Designing a minibinder against a Triparma ribosomal protein/NADH dehydrogenase domain-containing protein

The target is a ribosomal protein/NADH dehydrogenase domain-containing protein from Triparma, or possibly one domain of it.

Target sequence: MPHWPSKTVSTRLIKYISSVKISYNPFLPSPSDPKHSRGVREFESRLGAPRYKVSNPSLQITRDVHNRVWEGEGGNVKVTFVNGDVMELKGWKGKVGEIEDEVFRRAEDIEFDYEKQGKSVE

Starting binder sequence: SEEDAGLSPEEREAKRRMQMQSLRAMIQEDLEEKRRVEEAGDEDAEDRVIFPDSYIQDHRKMLAELAAQ

This is the structural model for those sequences.
């Protein structure tokens, strides 16, 4: 299945991401959807692609697998960008592609801002 | 939110069993998704890193730890 953005675009845009923290609770006693955090977990898995390590060796990826019932269903994603912006998805039950769309679209906005300022990520 | 306070021993055990079932179901679904992705093929082998074995084993270890309580 093709995904947005293209590999060339995502490999460029990953340079604008400093860290990604994900968390989820696999121990919920009665989840309404058995796939409730899958999108978040797939997103973290995809960030392991070798092209990202080459493009952005400083990228920090953290996984918190917890049993805090009060956080509920879905997964959490916190993305910190190179300019200090933070994007947060909480209780996310959507698909991995939707996460990628949100994250990389934000990275593209930051790239545009850097270009306007004559600033370089590297 | 209020669920953890005041649970009887029987209620705690039932909760533990449901937690194990939830984790077991997640592991099974992740394995099914991994199999589906691997069988469908991928335009780029570099993007086939989905639920590596260490990730699955981490969850299996958590299941075993919960079972041992």
């Amino acid at each position: 299945m093709p995904h947005w953005p293209s590999k060339t675009v995502s490999t460029r845009l990953i340079k604008y991401i400093s860290s990604v923290k994900i968390s989820y609770n696999p121990f919920l006693p009665s989840p309404s959807d058995p796939k409730h955090s899958r999108g978040v977990r797939e997103f973290e898995s995809r960030l392991g692609a070798p092209r990202y390590k080459v493009s952005n060796p400083s990228l920090q990826i953290t996984r918190d697998v917890h049993n805090r019932v009060w956080e509920g269903e879905g997964g959490n994603v916190k993305v910190t960008f190179v300019n200090g912006d933070v994007m947060e998805l909480k209780g996310w039950k959507g698909k991995v592609g939707e996460i990628e769309d949100e994250v990389f679209r934000r990275a593209e906005d930051i790239e545009f801002d850097y270009e306007k300022q004559g600033k370089s990520v590297e | 939110s209020e669920e953890d306070a005041g649970l009887s021993p029987e209620e705690r055990e039932a909760k533990r069993r449901m937690q194990m079932q939830s984790l077991r179901a997640m592991i099974q679904e992740d394995l099914e998704e991994k199999r589906r992705v691997e069988e469908a093929g991928d335009e780029d082998a570099e993007d086939r890193v989905i639920f590596p074995d260490s990730y699955i084993q981490d969850h299996r270890k958590m299941l075993a730890e919960l079972a041992a309580q």

All the structures and binding outcomes here are computed predictions, not measurements.

The first round makes L23P/I50L. In the binder's first helix, Leu23 rests against the target's Pro26 and Phe27, while Ile50 in the second helix touches the target's Glu42. Predicted binding is much weaker, and the edits are dropped. No reliable bound arrangement emerges. Proline can disrupt a helix, which makes it a suspect, but the two edits cannot be separated.

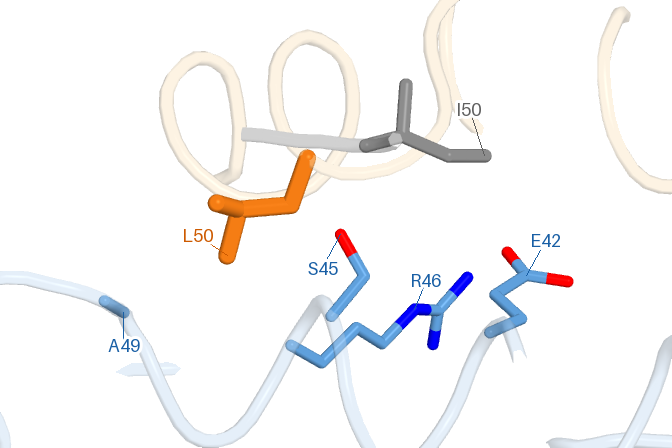
I50L near the target's Glu42, Ser45 and Ala49, with the old side chain in gray, the new one in orange and target residues in blue. Each close-up shows one of several predicted models, with close polar atoms joined by dashes; some don't hold up in repeat predictions, and the text doesn't count them.

Next comes E29P/I50V. The binder's Glu29, in the first helix, lies against the target's Pro34 and Lys35 and forms a salt bridge with Arg38, and Ile50 again starts beside the target's Glu42. Predicted binding is essentially unchanged, so the starting design stays. The binder shifts: Pro29 has no consistent partner, Val50 meets the target's Gly48, and the first helix gains contacts with the target's Pro31 and Pro34. These may offset the lost pairings with Arg38.

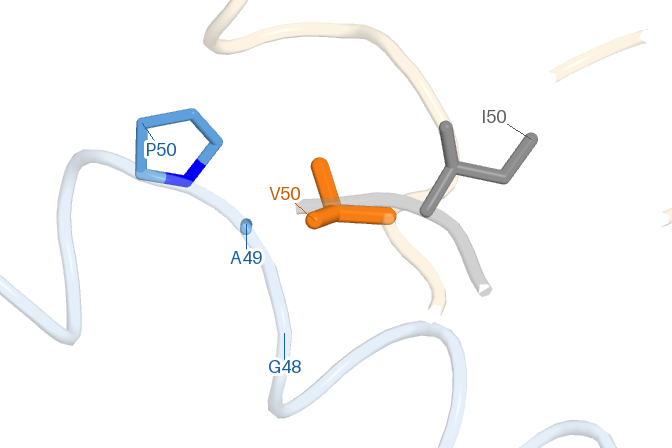
I50V near the target's Gly48, Ala49 and Pro50, with the old binder laid onto the new pose.

D58L replaces a third-helix aspartate that forms a salt bridge with the target's Arg63. The edit is expected to help, and it joins the best design so far. Leu58 only grazes the target's Tyr24 and Val65, but the binder's Ser54 now hydrogen-bonds to Arg63 and its Asp30 pairs with the target's Arg38, while some contacts of the binder's Asp44 and Phe51 fade. Leucine may suit this partly nonpolar strand surface better than a charge does, and it also favors a helix.

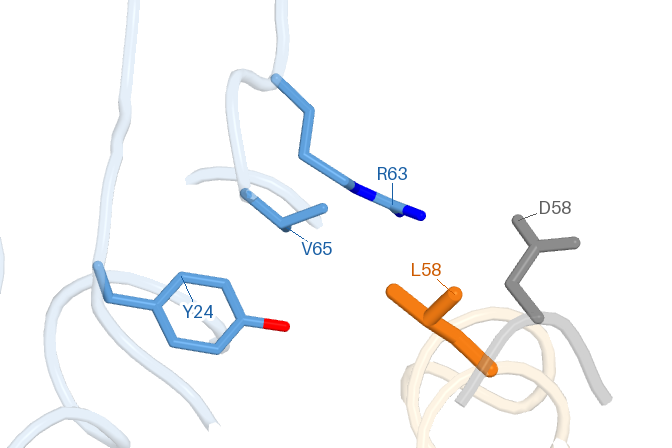
D58L beside the target's Tyr24, Arg63 and Val65.

L58W puts a large aromatic ring in place of that lightly engaged leucine. This version is predicted to bind more weakly, and leucine stays. Trp58 does press against the target's Arg63 and Val65, but the binder loses both the Ser54 hydrogen bond and the Asp30 salt bridge it had just gained. The bulk probably disturbs how its neighbors sit, so more contact at one position need not mean a better interface.

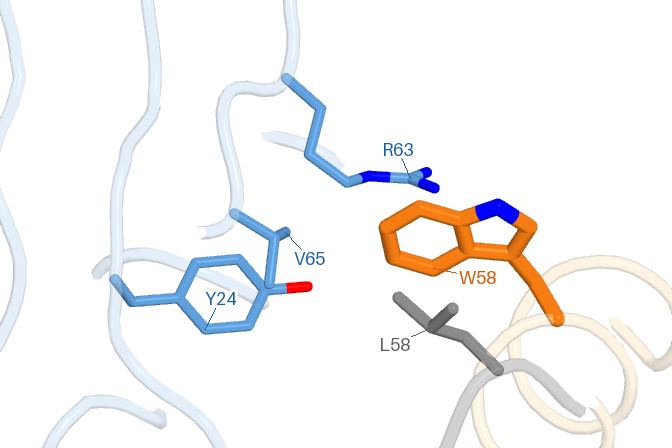
L58W beside the target's Tyr24, Arg63 and Val65.

The following round tries D47E/H59I. The binder's Asp47, in the second helix, pairs with the target's Lys7 and Arg51. Its His59, in the third, hydrogen-bonds to the target's Tyr24 and touches Arg41. The pair is expected to hurt badly and is discarded. The binder no longer has a dependable placement. Glutamate keeps the charge whereas isoleucine cannot make histidine's hydrogen bond, so H59I looks the likelier cause, though neither edit is tested alone.

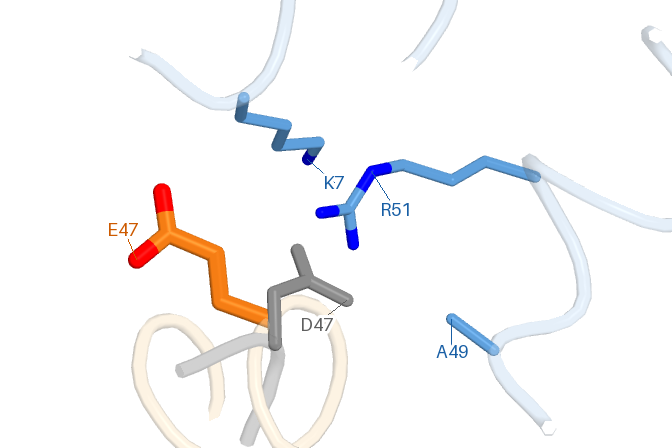
D47E near the target's Lys7, Ala49 and Arg51.

E33Y changes a first-helix glutamate that forms a salt bridge with the target's Arg38 but also sits near the like charge of its Glu42. Predicted binding is improved, and the edit is carried forward with Leu58. Tyr33 lies against both target residues and hydrogen-bonds to Glu42, while the binder's Phe51 picks up contact with the target's Arg41 and Ser45. A neutral ring likely relieves the repulsion while giving the arginine a broad face to lean on.

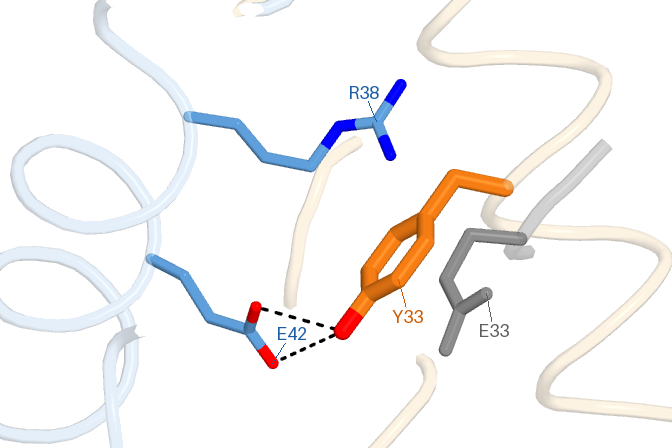
E33Y beside the target's Arg38 and Glu42.

Both edits in Y55W/L66G fall in the binder's third helix. Tyr55 nestles among the target's Tyr24, Arg41 and Arg63, with hydrogen bonds to Glu44 and Arg63, and Leu66 covers the target's Phe27. The result is expected to be a far weaker binder and is set aside. Trp55 keeps only the contact with Arg41, and Gly66 has no side chain to offer Phe27. A poorly fitting ring, lost nonpolar contact and a floppier helix could all contribute.

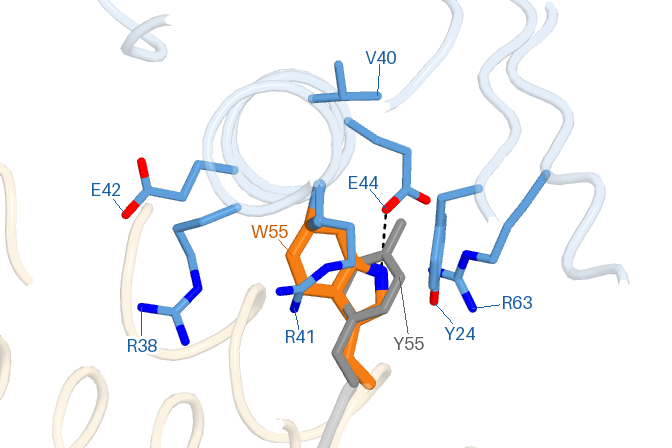
Y55W among the target's Tyr24, Arg41, Glu44 and Arg63.

L23V/Y33E shortens the binder leucine that touches the target's Pro26 and Phe27, and swaps the tyrosine beside the target's Arg38 and Glu42 back to glutamate. Predicted binding is reduced, so neither edit is kept. Val23 reaches only Phe27, and Glu33 again puts a negative charge near Glu42. Undoing the earlier gain could account for the result, which leaves valine's share uncertain.

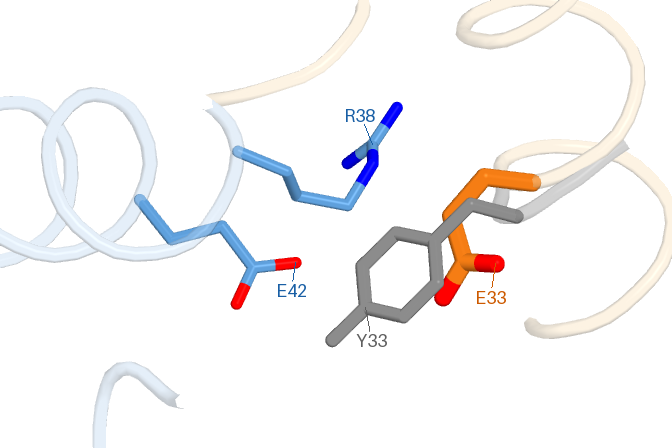
Y33E beside the target's Arg38 and Glu42.

With Y55V, the binder's Tyr55 is edited alone, at its site among the target's Tyr24, Arg41, Glu44 and Arg63. Predicted binding is much weaker, and tyrosine is retained. Val55 just brushes Tyr24 and Arg41 and makes no hydrogen bonds. It is probably too short to fill the space between these long side chains, and its branching is less suited to a helix.

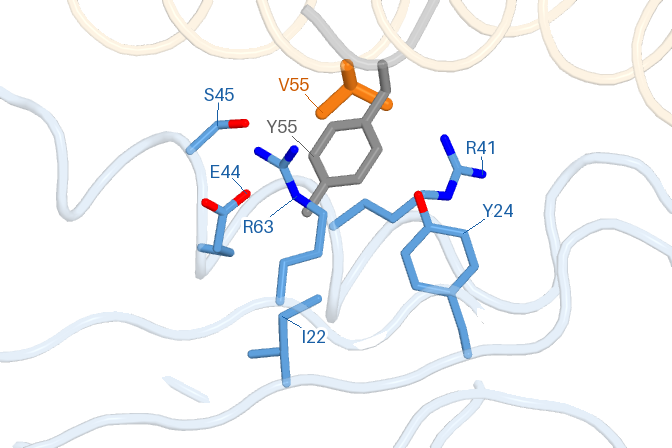
Y55V among the target's Tyr24, Arg41, Glu44 and Arg63.

D44P alters the loop before the binder's second helix, where Asp44 forms a salt bridge with the target's Lys7. The edit is expected to hurt and is left behind. Pro44 makes no lasting contact, and the binder's Asp47 loses its own pairing with Lys7. Removing the charge and stiffening the loop may together loosen this edge of the interface.

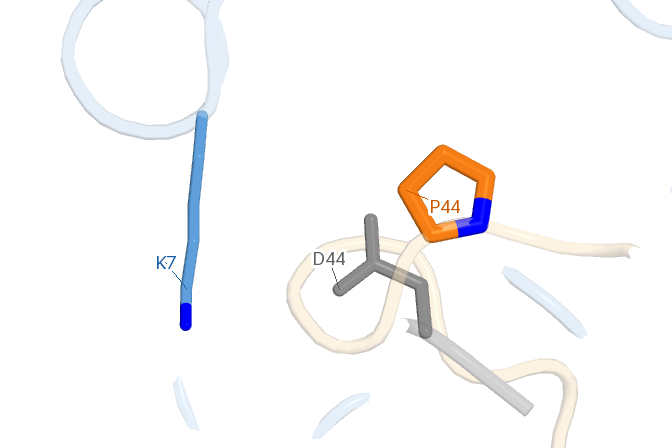
D44P near the target's Lys7.

In Q19F, a first-helix glutamine lying against the target's Phe27 becomes aromatic. Predicted binding stays about the same, and the edit is not adopted. Phe19 meets the same ring, but the binder's Leu66 loses touch with it and a few polar contacts rearrange elsewhere. The new side chain may simply trade one contact with Phe27 for another.

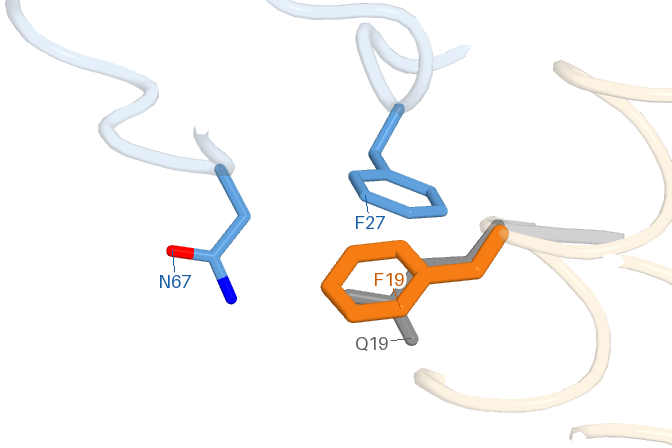
Q19F near the target's Phe27 and Asn67.

F51M edits the loop before the binder's third helix, where Phe51 lies along the target's Arg38, Arg41, Glu42 and Ser45. The design is predicted to bind more weakly, so phenylalanine remains. Met51 touches the same residues and even makes a backbone hydrogen bond to Ser45, although the binder's Asp47 lets go of the target's Lys7. The contacts do not clearly explain the drop. A rigid, flat ring may cover this helix better than a flexible chain.

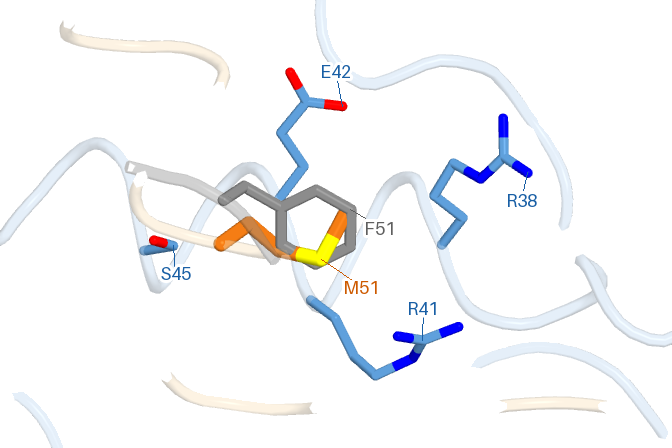
F51M against the target's Arg38, Arg41, Glu42 and Ser45.

E29W/L58F introduces aromatic rings on two binder helices. Glu29 touches the target's Pro34 and pairs with Arg38, while Leu58 skims the target's Tyr24, Arg63 and Val65. Predicted binding is weaker, and the pair is rejected. Trp29 lies against Pro34 and Lys35 without the salt bridge, and Phe58 leans on Arg63 and Val65 as tryptophan did. Either the missing charge or the added bulk could be responsible.

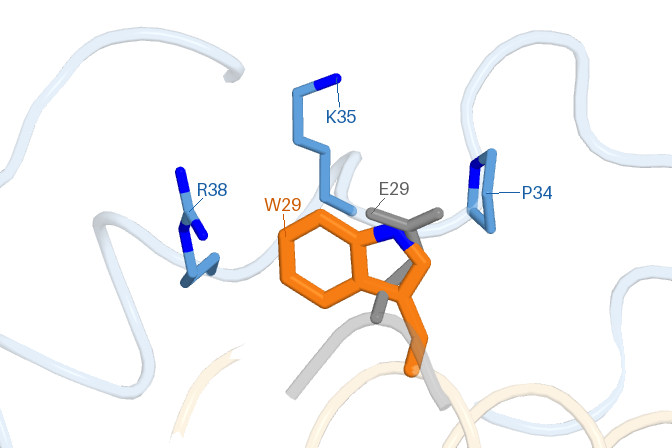
E29W near the target's Pro34, Lys35 and Arg38.

A25S adds a hydroxyl to a first-helix alanine that is only just in reach of the target's Pro34. Predicted binding is effectively unchanged, and alanine stays. Ser25 is equally peripheral, which probably explains the indifference. A new salt bridge between the binder's Glu46 and the target's Lys7 brings no evident benefit.

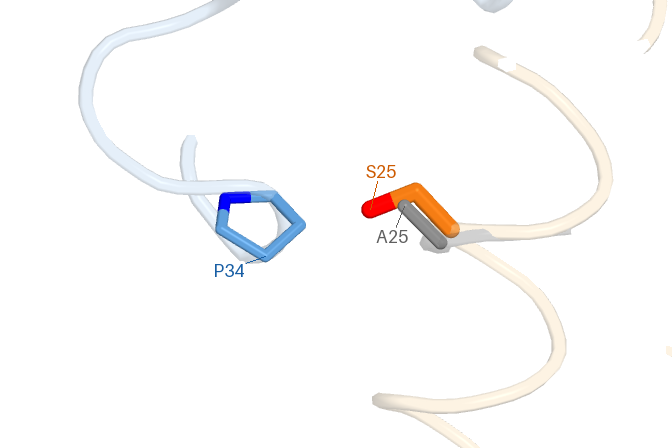
A25S near the target's Pro34.

One position along, M26D replaces a binder methionine that rests on the target's Pro26 and Arg41. This is expected to be a much weaker binder, and methionine is kept. Asp26 makes only glancing contact with those residues and Pro34, and the binder's His59 also loses Arg41. An acid might seem a natural partner for arginine, but no salt bridge forms. The site appears to need methionine's length and nonpolar surface.

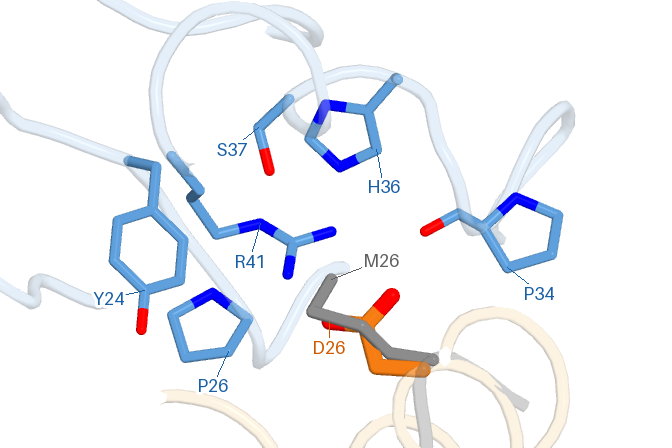
M26D near the target's Pro26, Pro34 and Arg41.

Y55F/L66F returns to the binder's third helix, where Tyr55 sits among the target's Tyr24, Arg41 and Arg63 and hydrogen-bonds to Glu44 and Arg63, and Leu66 meets the target's Phe27. The design is predicted to bind more tightly, and both edits enter the best design so far. Phe55 gives up the hydrogen bonds but keeps the ring contacts and adds the target's Ile22. Phe66 meets Phe27 ring to ring, and the binder's Lys15 and Met18 gain contacts along the target's loop from Pro29 to Pro31. Better nonpolar packing is a plausible reason, though this round alone cannot assign it to either edit.

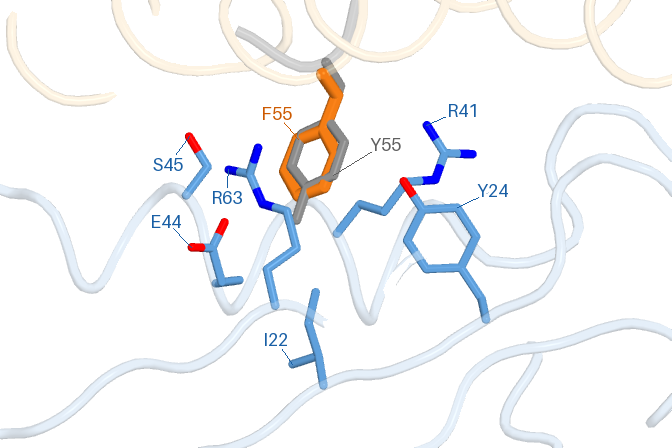
Y55F among the target's Ile22, Tyr24, Arg41, Glu44 and Arg63.

F55Y restores the hydroxyl on the binder ring that now touches the target's Ile22, Tyr24, Arg41 and Arg63, leaving Phe66 in place. Predicted binding is about level, so Phe55 stays. Tyr55 regains the hydrogen bond to Glu44 and gives up Ile22. The ring seems to matter more than the hydroxyl, which points to L66F as the likely source of the previous gain.

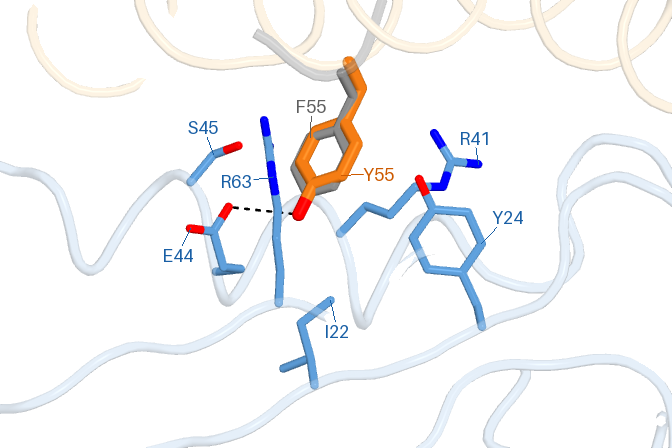
F55Y among the target's Ile22, Tyr24, Arg41, Glu44 and Arg63.

Y33T shrinks the binder's Tyr33, which in the best design so far lies against the target's Arg38 but no longer bonds to Glu42. Predicted binding is sharply reduced, and tyrosine is retained. Thr33 hydrogen-bonds to Arg38, but further along the helix the binder's Lys15, Met18 and Gln19 lose contacts with the target's loop. Threonine is neutral too, so avoiding repulsion is apparently not enough. The ring's broad surface probably helps seat the whole helix.

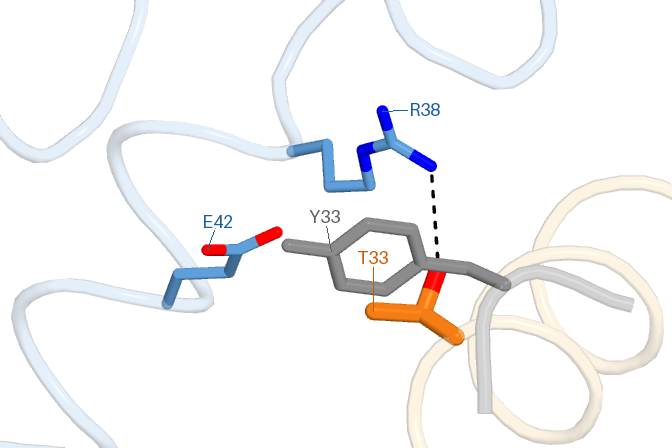
Y33T beside the target's Arg38 and Glu42.

The best design overall carries E33Y/Y55F/D58L/L66F. It is expected to be a much stronger binder than the starting design, and its interface is modelled with confidence.

Final binder sequence: SEEDAGLSPEEREAKRRMQMQSLRAMIQEDLEYKRRVEEAGDEDAEDRVIFPDSFIQLHRKMLAEFAAQ

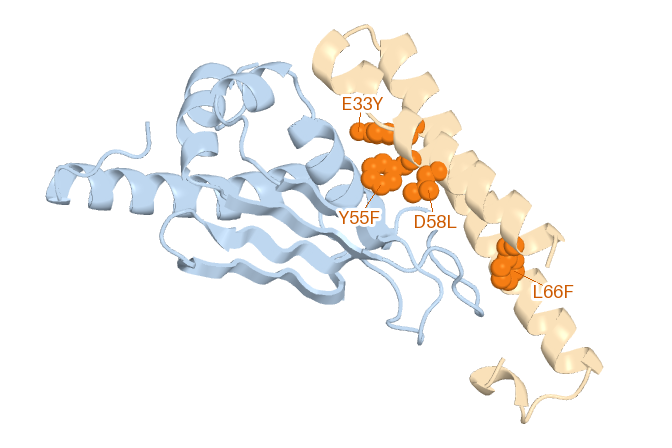
The final complex, with the target in pale blue, the binder in pale orange and the side chains that differ from the start as orange spheres.

Against this target, the predictions favor aromatic and nonpolar side chains laid along its arginines and around its Phe27 loop. On the binder, that means tyrosine at 33 against the target's Arg38, phenylalanine at 51 along the helix from Arg38 to Ser45, and either phenylalanine or tyrosine at 55 among Tyr24, Arg41 and Arg63. Binder position 26 favors a long nonpolar chain reaching the target's Pro26 and Arg41, and position 58 a moderate one such as leucine beside Val65. The binder's Leu23, Met62 and Phe66 gather around the target's Phe27, with the ring at 66 the likely improvement.

Polar contacts complete the modelled interface. The binder's Asp44 pairs with the target's Lys7, and its Glu29 and Asp30 with Arg38, while its His59 hydrogen-bonds to the target's Tyr24, though only Asp44 is tested alone. The predictions disfavor short side chains at binder positions 26, 33 and 55, acids at 26, 33 and 58, methionine at 51, tryptophan at 58 and proline at 44. They also give reason for caution with proline at 23, tryptophan at 55, isoleucine at 59 and glycine at 66, each seen only alongside another edit.